# Mutating a minibinder against a Nitrososphaera universal stress protein

The target is a universal stress protein from Nitrososphaera sp.

Target sequence: MTFRKILVPYDGSKPSEAALKHAVSLLKLVKSGKLVLLNIVQEIPIPPMMFESRMRSTKTGEETSVAAVWKELHQDLKSAAQKMLSEKKPDLEAAGVEVKMRVEVGYPSDRILAIADEEDVDLIVIGNVGLSGFSKLRAIGSVSRTVSEKAKCPVLIVH

Starting binder sequence: QTFNEIFDELRDLVNDALKAAKGKTKEEIREQFKDAREELDDLLDDQEEAFGDDDDDDDDDDDDENIDIIKKIRKVFKLILKFVEEDLKEKLNQ

Here is the predicted structure of the unmutated complex.
């Protein structure tokens, strides 16, 4: 079985690095292998009534909305994620892999599944954090389990 | 530590403060949220230090941007804590 388009959720952690390395190894088996490198920025949950509130900017002292500050923060987080992914691109292209980088905002498992469908990937390669219950990173372990249960394509969980 | 992991810890911090405040007086709520703000500062101080401890040349703009993001996170979550505390105390007036 050969895979031509692989989705790798990546956040710079060691498990996501291991997942990326495995995906690159698989893509080297084909001509024109394509990688979708995906980072998900989680939304900061705030009370709905708080969005309507006025507050002073802690940076400038000027009055602004909570919604404006919240949006600015998520824009900064997206920019940081885009920078992190861009730092991986030269090595991936030198390995002969065509890379599409995506930064999405939302719940990780929902975004991973949606992007896998949208990009029509034939494999998801994802790191598994929280192996055997000795890790405190249960949210990442929960993500890999949910993706493996609901994906319409094969899922490779890398330990 | 990634930003998503920091958010998970901060979310837990806010939820724990809400749990601890159930059935409390206004003064007890004030003290609980003072403790929560101190814990928030400790957590984010550790993250700022982690970004600043990179032993590269001192002109690394990536660390400055990440530190600026942590400062915004601190301010947003302090406002969340303040908003939640004030809402809880206002409900006791009703």
């Amino acid at each position: 079985m050969t895979f031509r388009k692989i989705l790798v959720p990546y956040d710079g952690s060691k498990p996501s690095e291991a997942a990326l390395k495995h995906a690159v190894s698989l893509l080297k088996l084909v001509k024109s292998g394509k990688l979708v490198l995906l980072n998900i920025v989680q939304e900061i949950p705030i009370p709905p009534m708080m969005f309507e509130s006025r507050m002073r900017s802690t940076k400038t002292g000027e009055e602004t909305s909570v919604a404006a500050v919240w949006k600015e923060l998520h824009q900064d987080l997206k920019s940081a994620a885009q920078k992190m992914l861009s730092e991986k691109k030269p090595d991936l292209e030198a390995a002969g892999v065509e890379v599409k980088m995506r930064v999405e905002v939302g719940y990780p498992s929902d975004r991973i599944l949606a992007i896998a469908d949208e990009e029509d990937v034939d494999l998801i390669v994802i790191g598994n954090v929280g192996l055997s219950g000795f890790s405190k990173l249960r949210a990442i372990g929960s993500v890999s389990r949910t993706v493996s249960e609901k994906a319409k394509c094969p899922v490779l969980i890398v330990h | 530590q990634t930003f998503n992991e920091i958010f998970d810890e901060l979310r837990d911090l806010v939820n724990d403060a809400l749990k601890a405040a159930k059935g409390k007086t206004k003064e007890e709520i004030r003290e609980q949220f003072k403790d929560a703000r101190e814990e928030l500062d400790d957590l984010l101080d550790d993250q700022e230090e982690a970004f600043g401890d990179d032993d590269d040349d001192d002109d690394d703009d990536d660390d400055d941007e990440n530190i600026d993001i942590i400062k915004k996170i601190r301010k947003v979550f302090k406002l969340i804590l303040k908003f939640v505390e004030e809402d809880l105390k206002e409900k006791l007036n009703q």

All structures and binding outcomes here are computed predictions, not measurements.

## 1. Arginine 11 to glutamine, isoleucine 80 to lysine

Together, these binder mutations are predicted to be beneficial. In helix 1, Arg11 hydrogen-bonds to target Gln42, whereas Gln11 rests against target Pro45 and binder Asp8 takes over the bond. In helix 3, Lys80 loses isoleucine's contact with target Ile46, keeps Met50 and hydrogen-bonds to the Pro45 backbone. Lysine plausibly suits this loop because its stem can pack while its amine reaches a carbonyl. Either mutation could explain the gain, and both carry forward.

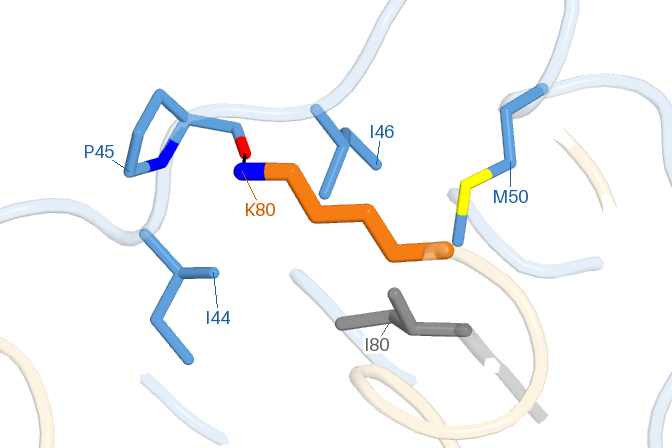
Isoleucine 80 to lysine near target Ile44, Pro45, Ile46 and Met50, with the old side chain gray, the new one orange and target residues blue. Dashes in these pictures mark polar contacts in a single prediction; the text follows the consensus of the predictions, so the two can differ.

## 2. Glutamine 11 to valine, asparagine 66 to leucine

This variant is predicted to be strongly deleterious. Val11 still meets target Pro45, and Leu66, like asparagine, only grazes target Ala80. Binder Asp8 loses its hydrogen bond to target Gln42, which may contribute. Neither mutation is kept.

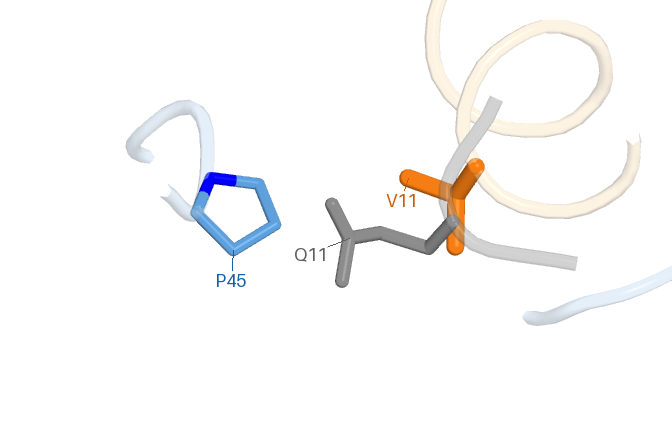
Glutamine 11 to valine beside target Pro45.

## 3. Threonine 2 to tyrosine, aspartate 68 to glutamine

The prediction for this pair is deleterious, so it is dropped. Near the binder's N-terminus, Thr2 lies against target Asp11, while the bulkier tyrosine contacts Ser13 instead. In helix 3, Gln68 loses aspartate's faint contact with target Thr58. Either change could be responsible.

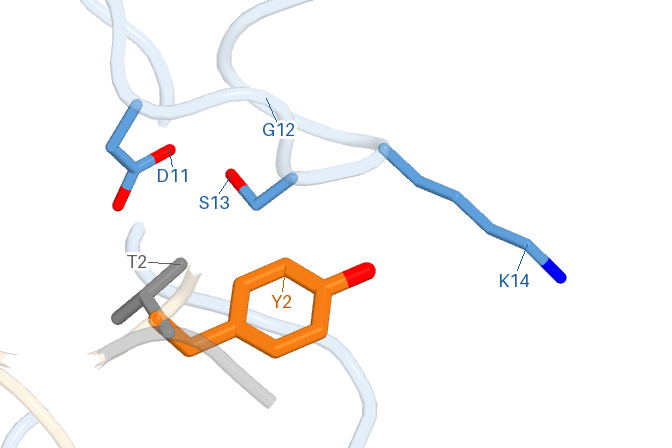
Threonine 2 to tyrosine near target Asp11, Gly12, Ser13 and Lys14.

## 4. Glutamine 1 to methionine, lysine 71 to arginine

These mutations are predicted to be neutral and are not retained. Neither residue at position 1 holds a contact with the target. Arg71 preserves the positive charge but only brushes target Thr58, which lysine leans against, apparently at little cost.

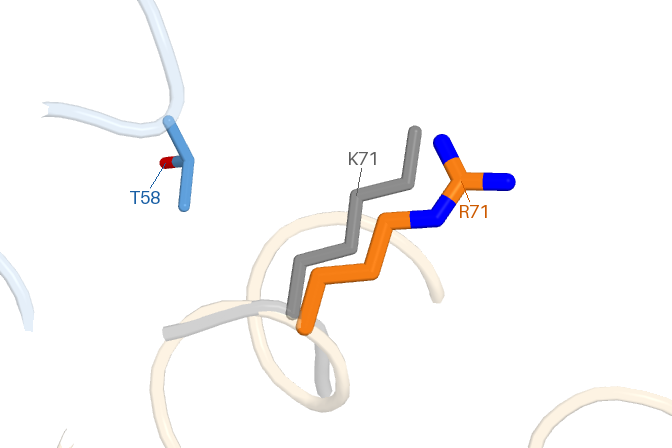
Lysine 71 to arginine beside target Thr58.

## 5. Lysine 82 to glutamine

A neutral effect is predicted. Neither side chain at this helix 3 position engages the target, which probably explains why removing the charge matters little. Lys82 stays.

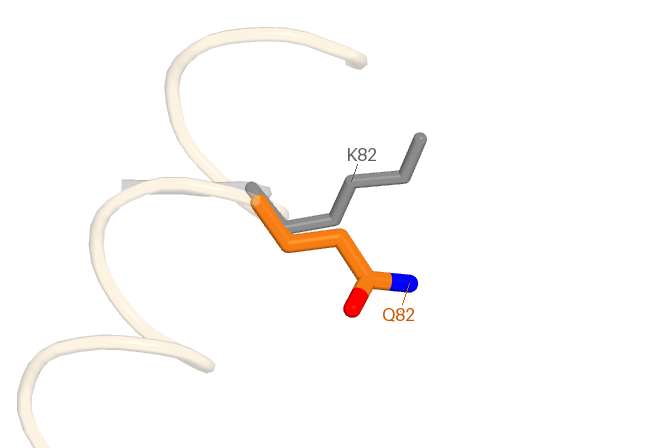
Lysine 82 to glutamine, with no target residue close enough to draw.

## 6. Glutamine 1 to valine, phenylalanine 83 to asparagine

The combination is predicted to be deleterious. Val1 gains a contact with target Phe134, but small, polar Asn83 abandons target Pro47, Met49 and Met50, which the phenylalanine ring covers. Uncovering that hydrophobic patch is the likelier cause, although it is not tested alone. Both mutations are discarded.

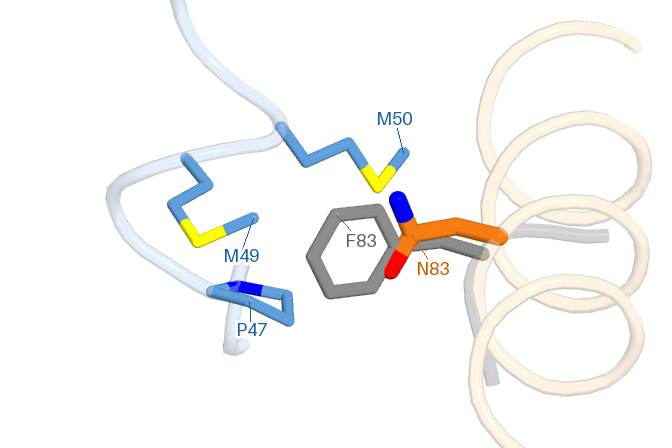
Phenylalanine 83 to asparagine near target Pro47, Met49 and Met50.

## 7. Glutamate 9 to lysine, aspartate 16 to valine

Replacing these helix 1 acids is predicted to be deleterious, and both acids stay. Neither position has a lasting target contact before or after. However, binder Asn4 and Asp8 lose their hydrogen bonds to target Gln42, so the effect may be indirect, perhaps through a shift of the helix.

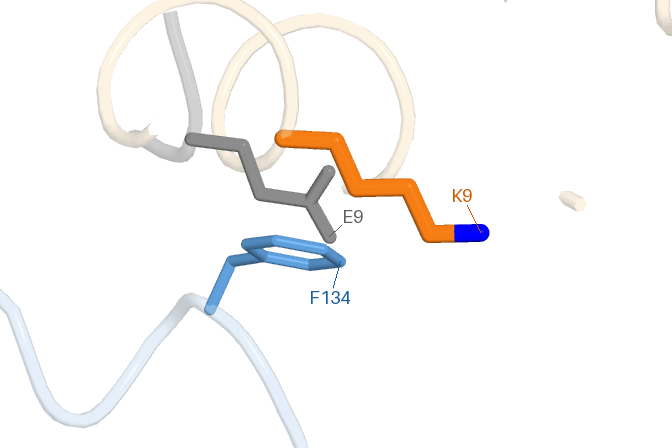
Glutamate 9 to lysine, shown with target Phe134.

## 8. Glutamine 11 to leucine

On its own, this mutation is predicted to be deleterious. Leucine sits against target Pro45 just as glutamine does, so the contacts offer no explanation. Together with the valine in variant 2, it hints that this position prefers a polar side chain. Gln11 remains.

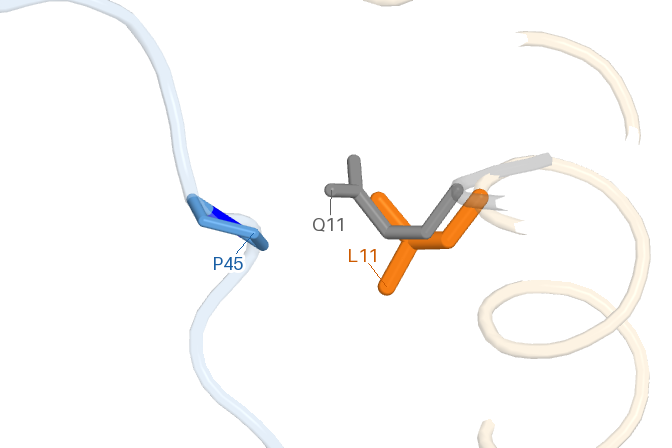
Glutamine 11 to leucine beside target Pro45.

## 9. Phenylalanine 3 to glutamate, lysine 75 to leucine

Here the prediction is strongly deleterious, and the pair is dropped. In the best design so far, Phe3 contacts target Leu77, while Lys75 lies along target Met55 and Thr58 and hydrogen-bonds to the Arg56 backbone. The variant cannot be placed reliably on the target, so its contacts are unknown. Putting a charge against hydrophobic Leu77 is a plausible problem, but Leu75 may contribute.

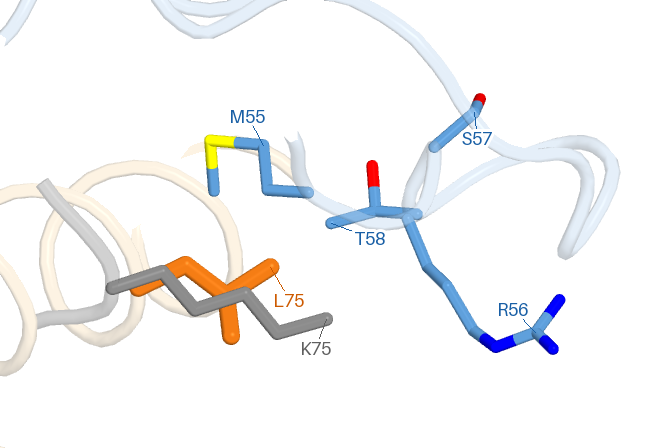
Lysine 75 to leucine near target Met55, Arg56, Ser57 and Thr58.

## 10. Valine 76 to leucine

This single mutation is predicted to be beneficial. From helix 3, valine only skims target Ile44, Ile46, Met50, Met55 and Val69. Leucine, a carbon larger, settles against Met55 and Val69, probably filling this hydrophobic pocket better. Leu76 joins the best design so far.

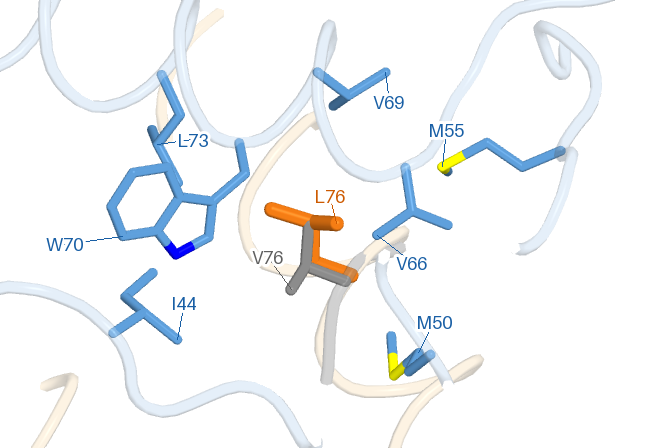
Valine 76 to leucine among target Ile44, Met50, Met55, Val66, Val69, Trp70 and Leu73.

## 11. Glutamate 65 to aspartate, lysine 80 to aspartate

A strongly deleterious effect is predicted, and neither mutation is kept. Asp65 preserves the salt bridge to target Lys83. Asp80 still touches target Met50 but loses Pro47 and the hydrogen bond to the Pro45 backbone, while binder Asp8 loses its bond to target Gln42. Position 80 is the stronger suspect, since a short carboxylate cannot donate a hydrogen bond to a carbonyl.

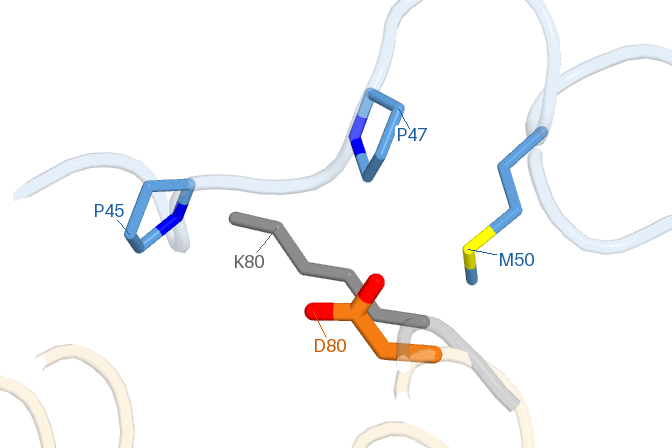
Lysine 80 to aspartate near target Pro45, Pro47 and Met50.

## 12. Phenylalanine 7 to methionine, aspartate 62 to glutamate

The pair is predicted to be neutral and is not adopted. Met7 keeps phenylalanine's contacts with target Ile44 and Leu77, suggesting that helix 1 needs no ring here. Glu62 loses the salt bridge to target Lys83 and remains near the like-charged Glu87, while binder Lys72 gains contact with target Thr58.

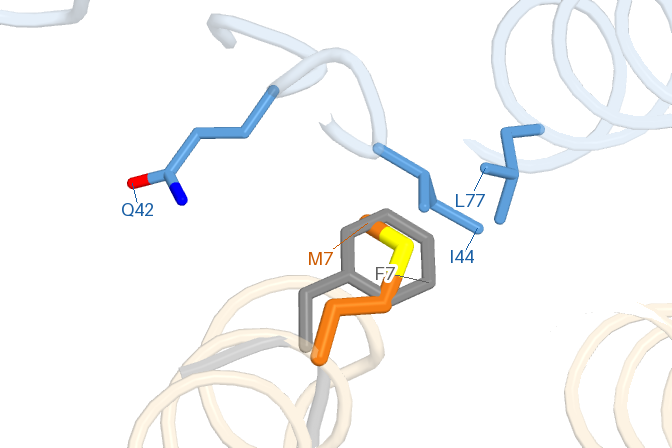
Phenylalanine 7 to methionine near target Gln42, Ile44 and Leu77.

## 13. Phenylalanine 7 to leucine, phenylalanine 83 to tyrosine

These changes are predicted to be neutral overall. Leu7 keeps target Ile44 but loses Leu77. Tyr83 stays on target Met50, exchanging Pro47 and Met49 for a hydrogen bond to Ser53. Contacts elsewhere also rearrange, so gains and losses may cancel. Both phenylalanines remain for the next variant.

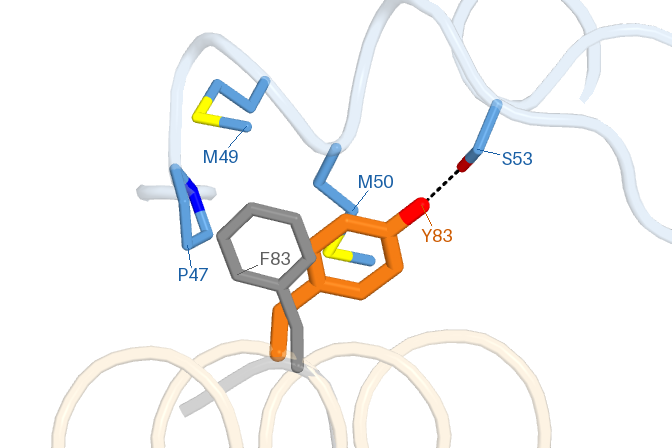
Phenylalanine 83 to tyrosine near target Pro47, Met49, Met50 and Ser53.

## 14. Leucine 76 to lysine, leucine 79 to phenylalanine

This variant is predicted to be strongly deleterious and is set aside. Lys76 leaves target Met55 and lies among Val69, Trp70 and Leu73, where burying a charge is probably costly. Phe79 adds target Ser53 and Val66 to leucine's Met50 and Met55, but may crowd the site. Binder Lys72 also loses its salt bridge to target Glu72 and its contact with Leu73.

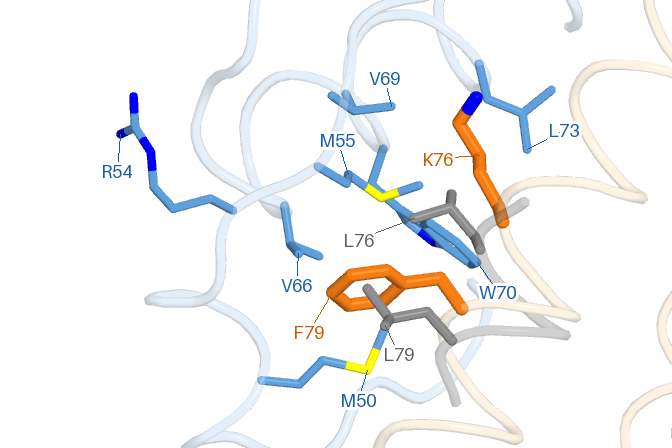
Leucine 76 to lysine and leucine 79 to phenylalanine, with target Met50, Arg54, Met55, Val66, Val69, Trp70 and Leu73.

## 15. Valine 84 to phenylalanine

The added bulk is predicted to be neutral. Phe84 reaches target Pro47, which valine does not, but binder Leu79 loses target Met50, possibly offsetting the gain. Val84 stays.

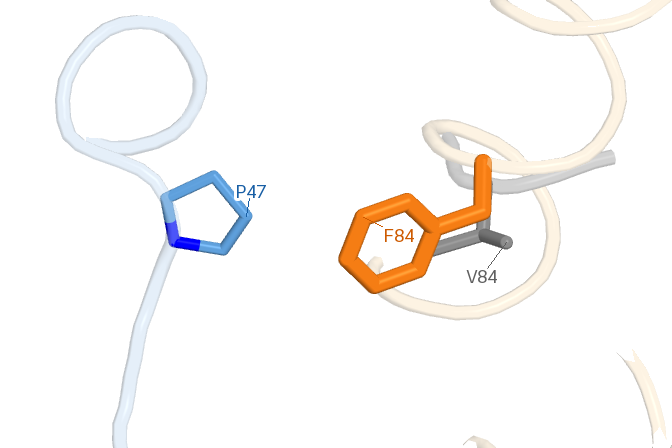
Valine 84 to phenylalanine beside target Pro47.

## 16. Phenylalanine 7 to arginine, lysine 75 to methionine

Made together, these mutations are predicted to be beneficial, and both carry forward. Arg7 gives up target Leu77 but runs along the loop from Gln42 to Pro45, hydrogen-bonding to the Glu43 backbone. As with Lys80, a long stem and a donor tip seem to suit this loop. Met75 keeps target Met55 and Thr58 and adds Arg56.

Elsewhere, binder Asp68 gains a hydrogen bond to target Thr58 but approaches the like-charged Asp76, and binder Leu76 reaches target Trp70. Binder Asp8 and Leu79 lose their links to target Gln42 and Met55, respectively.

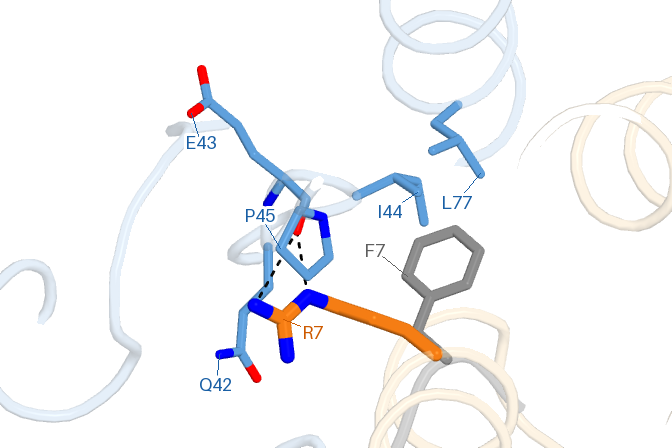
Phenylalanine 7 to arginine near target Gln42, Glu43, Ile44, Pro45 and Leu77.

## 17. Methionine 75 to lysine, lysine 78 to leucine

The predicted effect is neutral, so neither mutation is kept. Lys75 touches target Met55 and Thr58 and hydrogen-bonds to the Arg56 backbone, while binder Asp68 loses both its bond to target Thr58 and its closeness to Asp76. Position 78 stays clear of the target either way. This points to Arg7 as the likelier source of the previous gain, though Leu78 prevents a clean comparison.

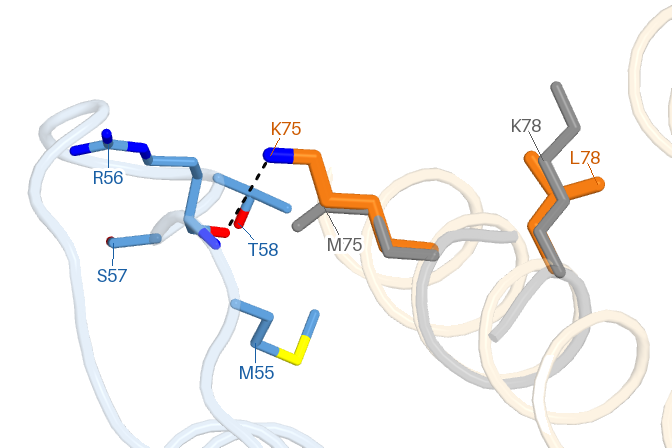
Methionine 75 to lysine and lysine 78 to leucine, with target Met55, Arg56, Ser57 and Thr58.

## What this target wants from a binder

The best design overall is variant 16, carrying Arg7, Gln11, Met75, Leu76 and Lys80. It is predicted to bind far better than the start, with a confidently modelled interface.

Final binder sequence: QTFNEIRDELQDLVNDALKAAKGKTKEEIREQFKDAREELDDLLDDQEEAFGDDDDDDDDDDDDENIDIIKKIRMLFKLKLKFVEEDLKEKLNQ

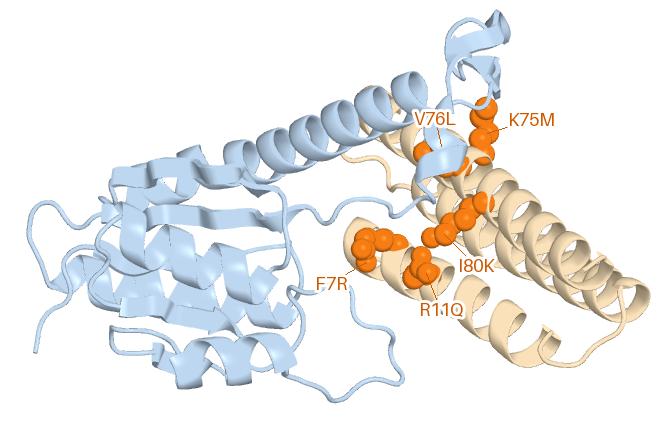
The final complex, with the target pale blue, the binder pale orange and side chains that differ from the start as orange spheres.

The predictions favor hydrophobic side chains along binder helix 3: leucine at 76 against target Met55, Val69 and Trp70, and an aromatic ring at 83 over Met50. Binder Phe3, Ile69, Ile73, Phe77 and Leu79 cover further nonpolar surface around target Ile44, Met50, Leu73 and Leu77, though none is tested alone.

Along the target's Gln42 to Pro47 loop, the predictions favor long hydrogen-bond donors that reach the backbone, namely Arg7 and Lys80, with Asn4 and a polar Gln11 nearby. Position 75 accepts methionine or lysine, and binder Lys72 supplies a salt bridge to target Asp76.

They disfavor leucine at 11 and, judging from paired mutations, valine at 11, a charge at 3 or 76, aspartate at 80 and a small polar residue at 83. Even positions without target contacts, such as 9 and 16, deserve care.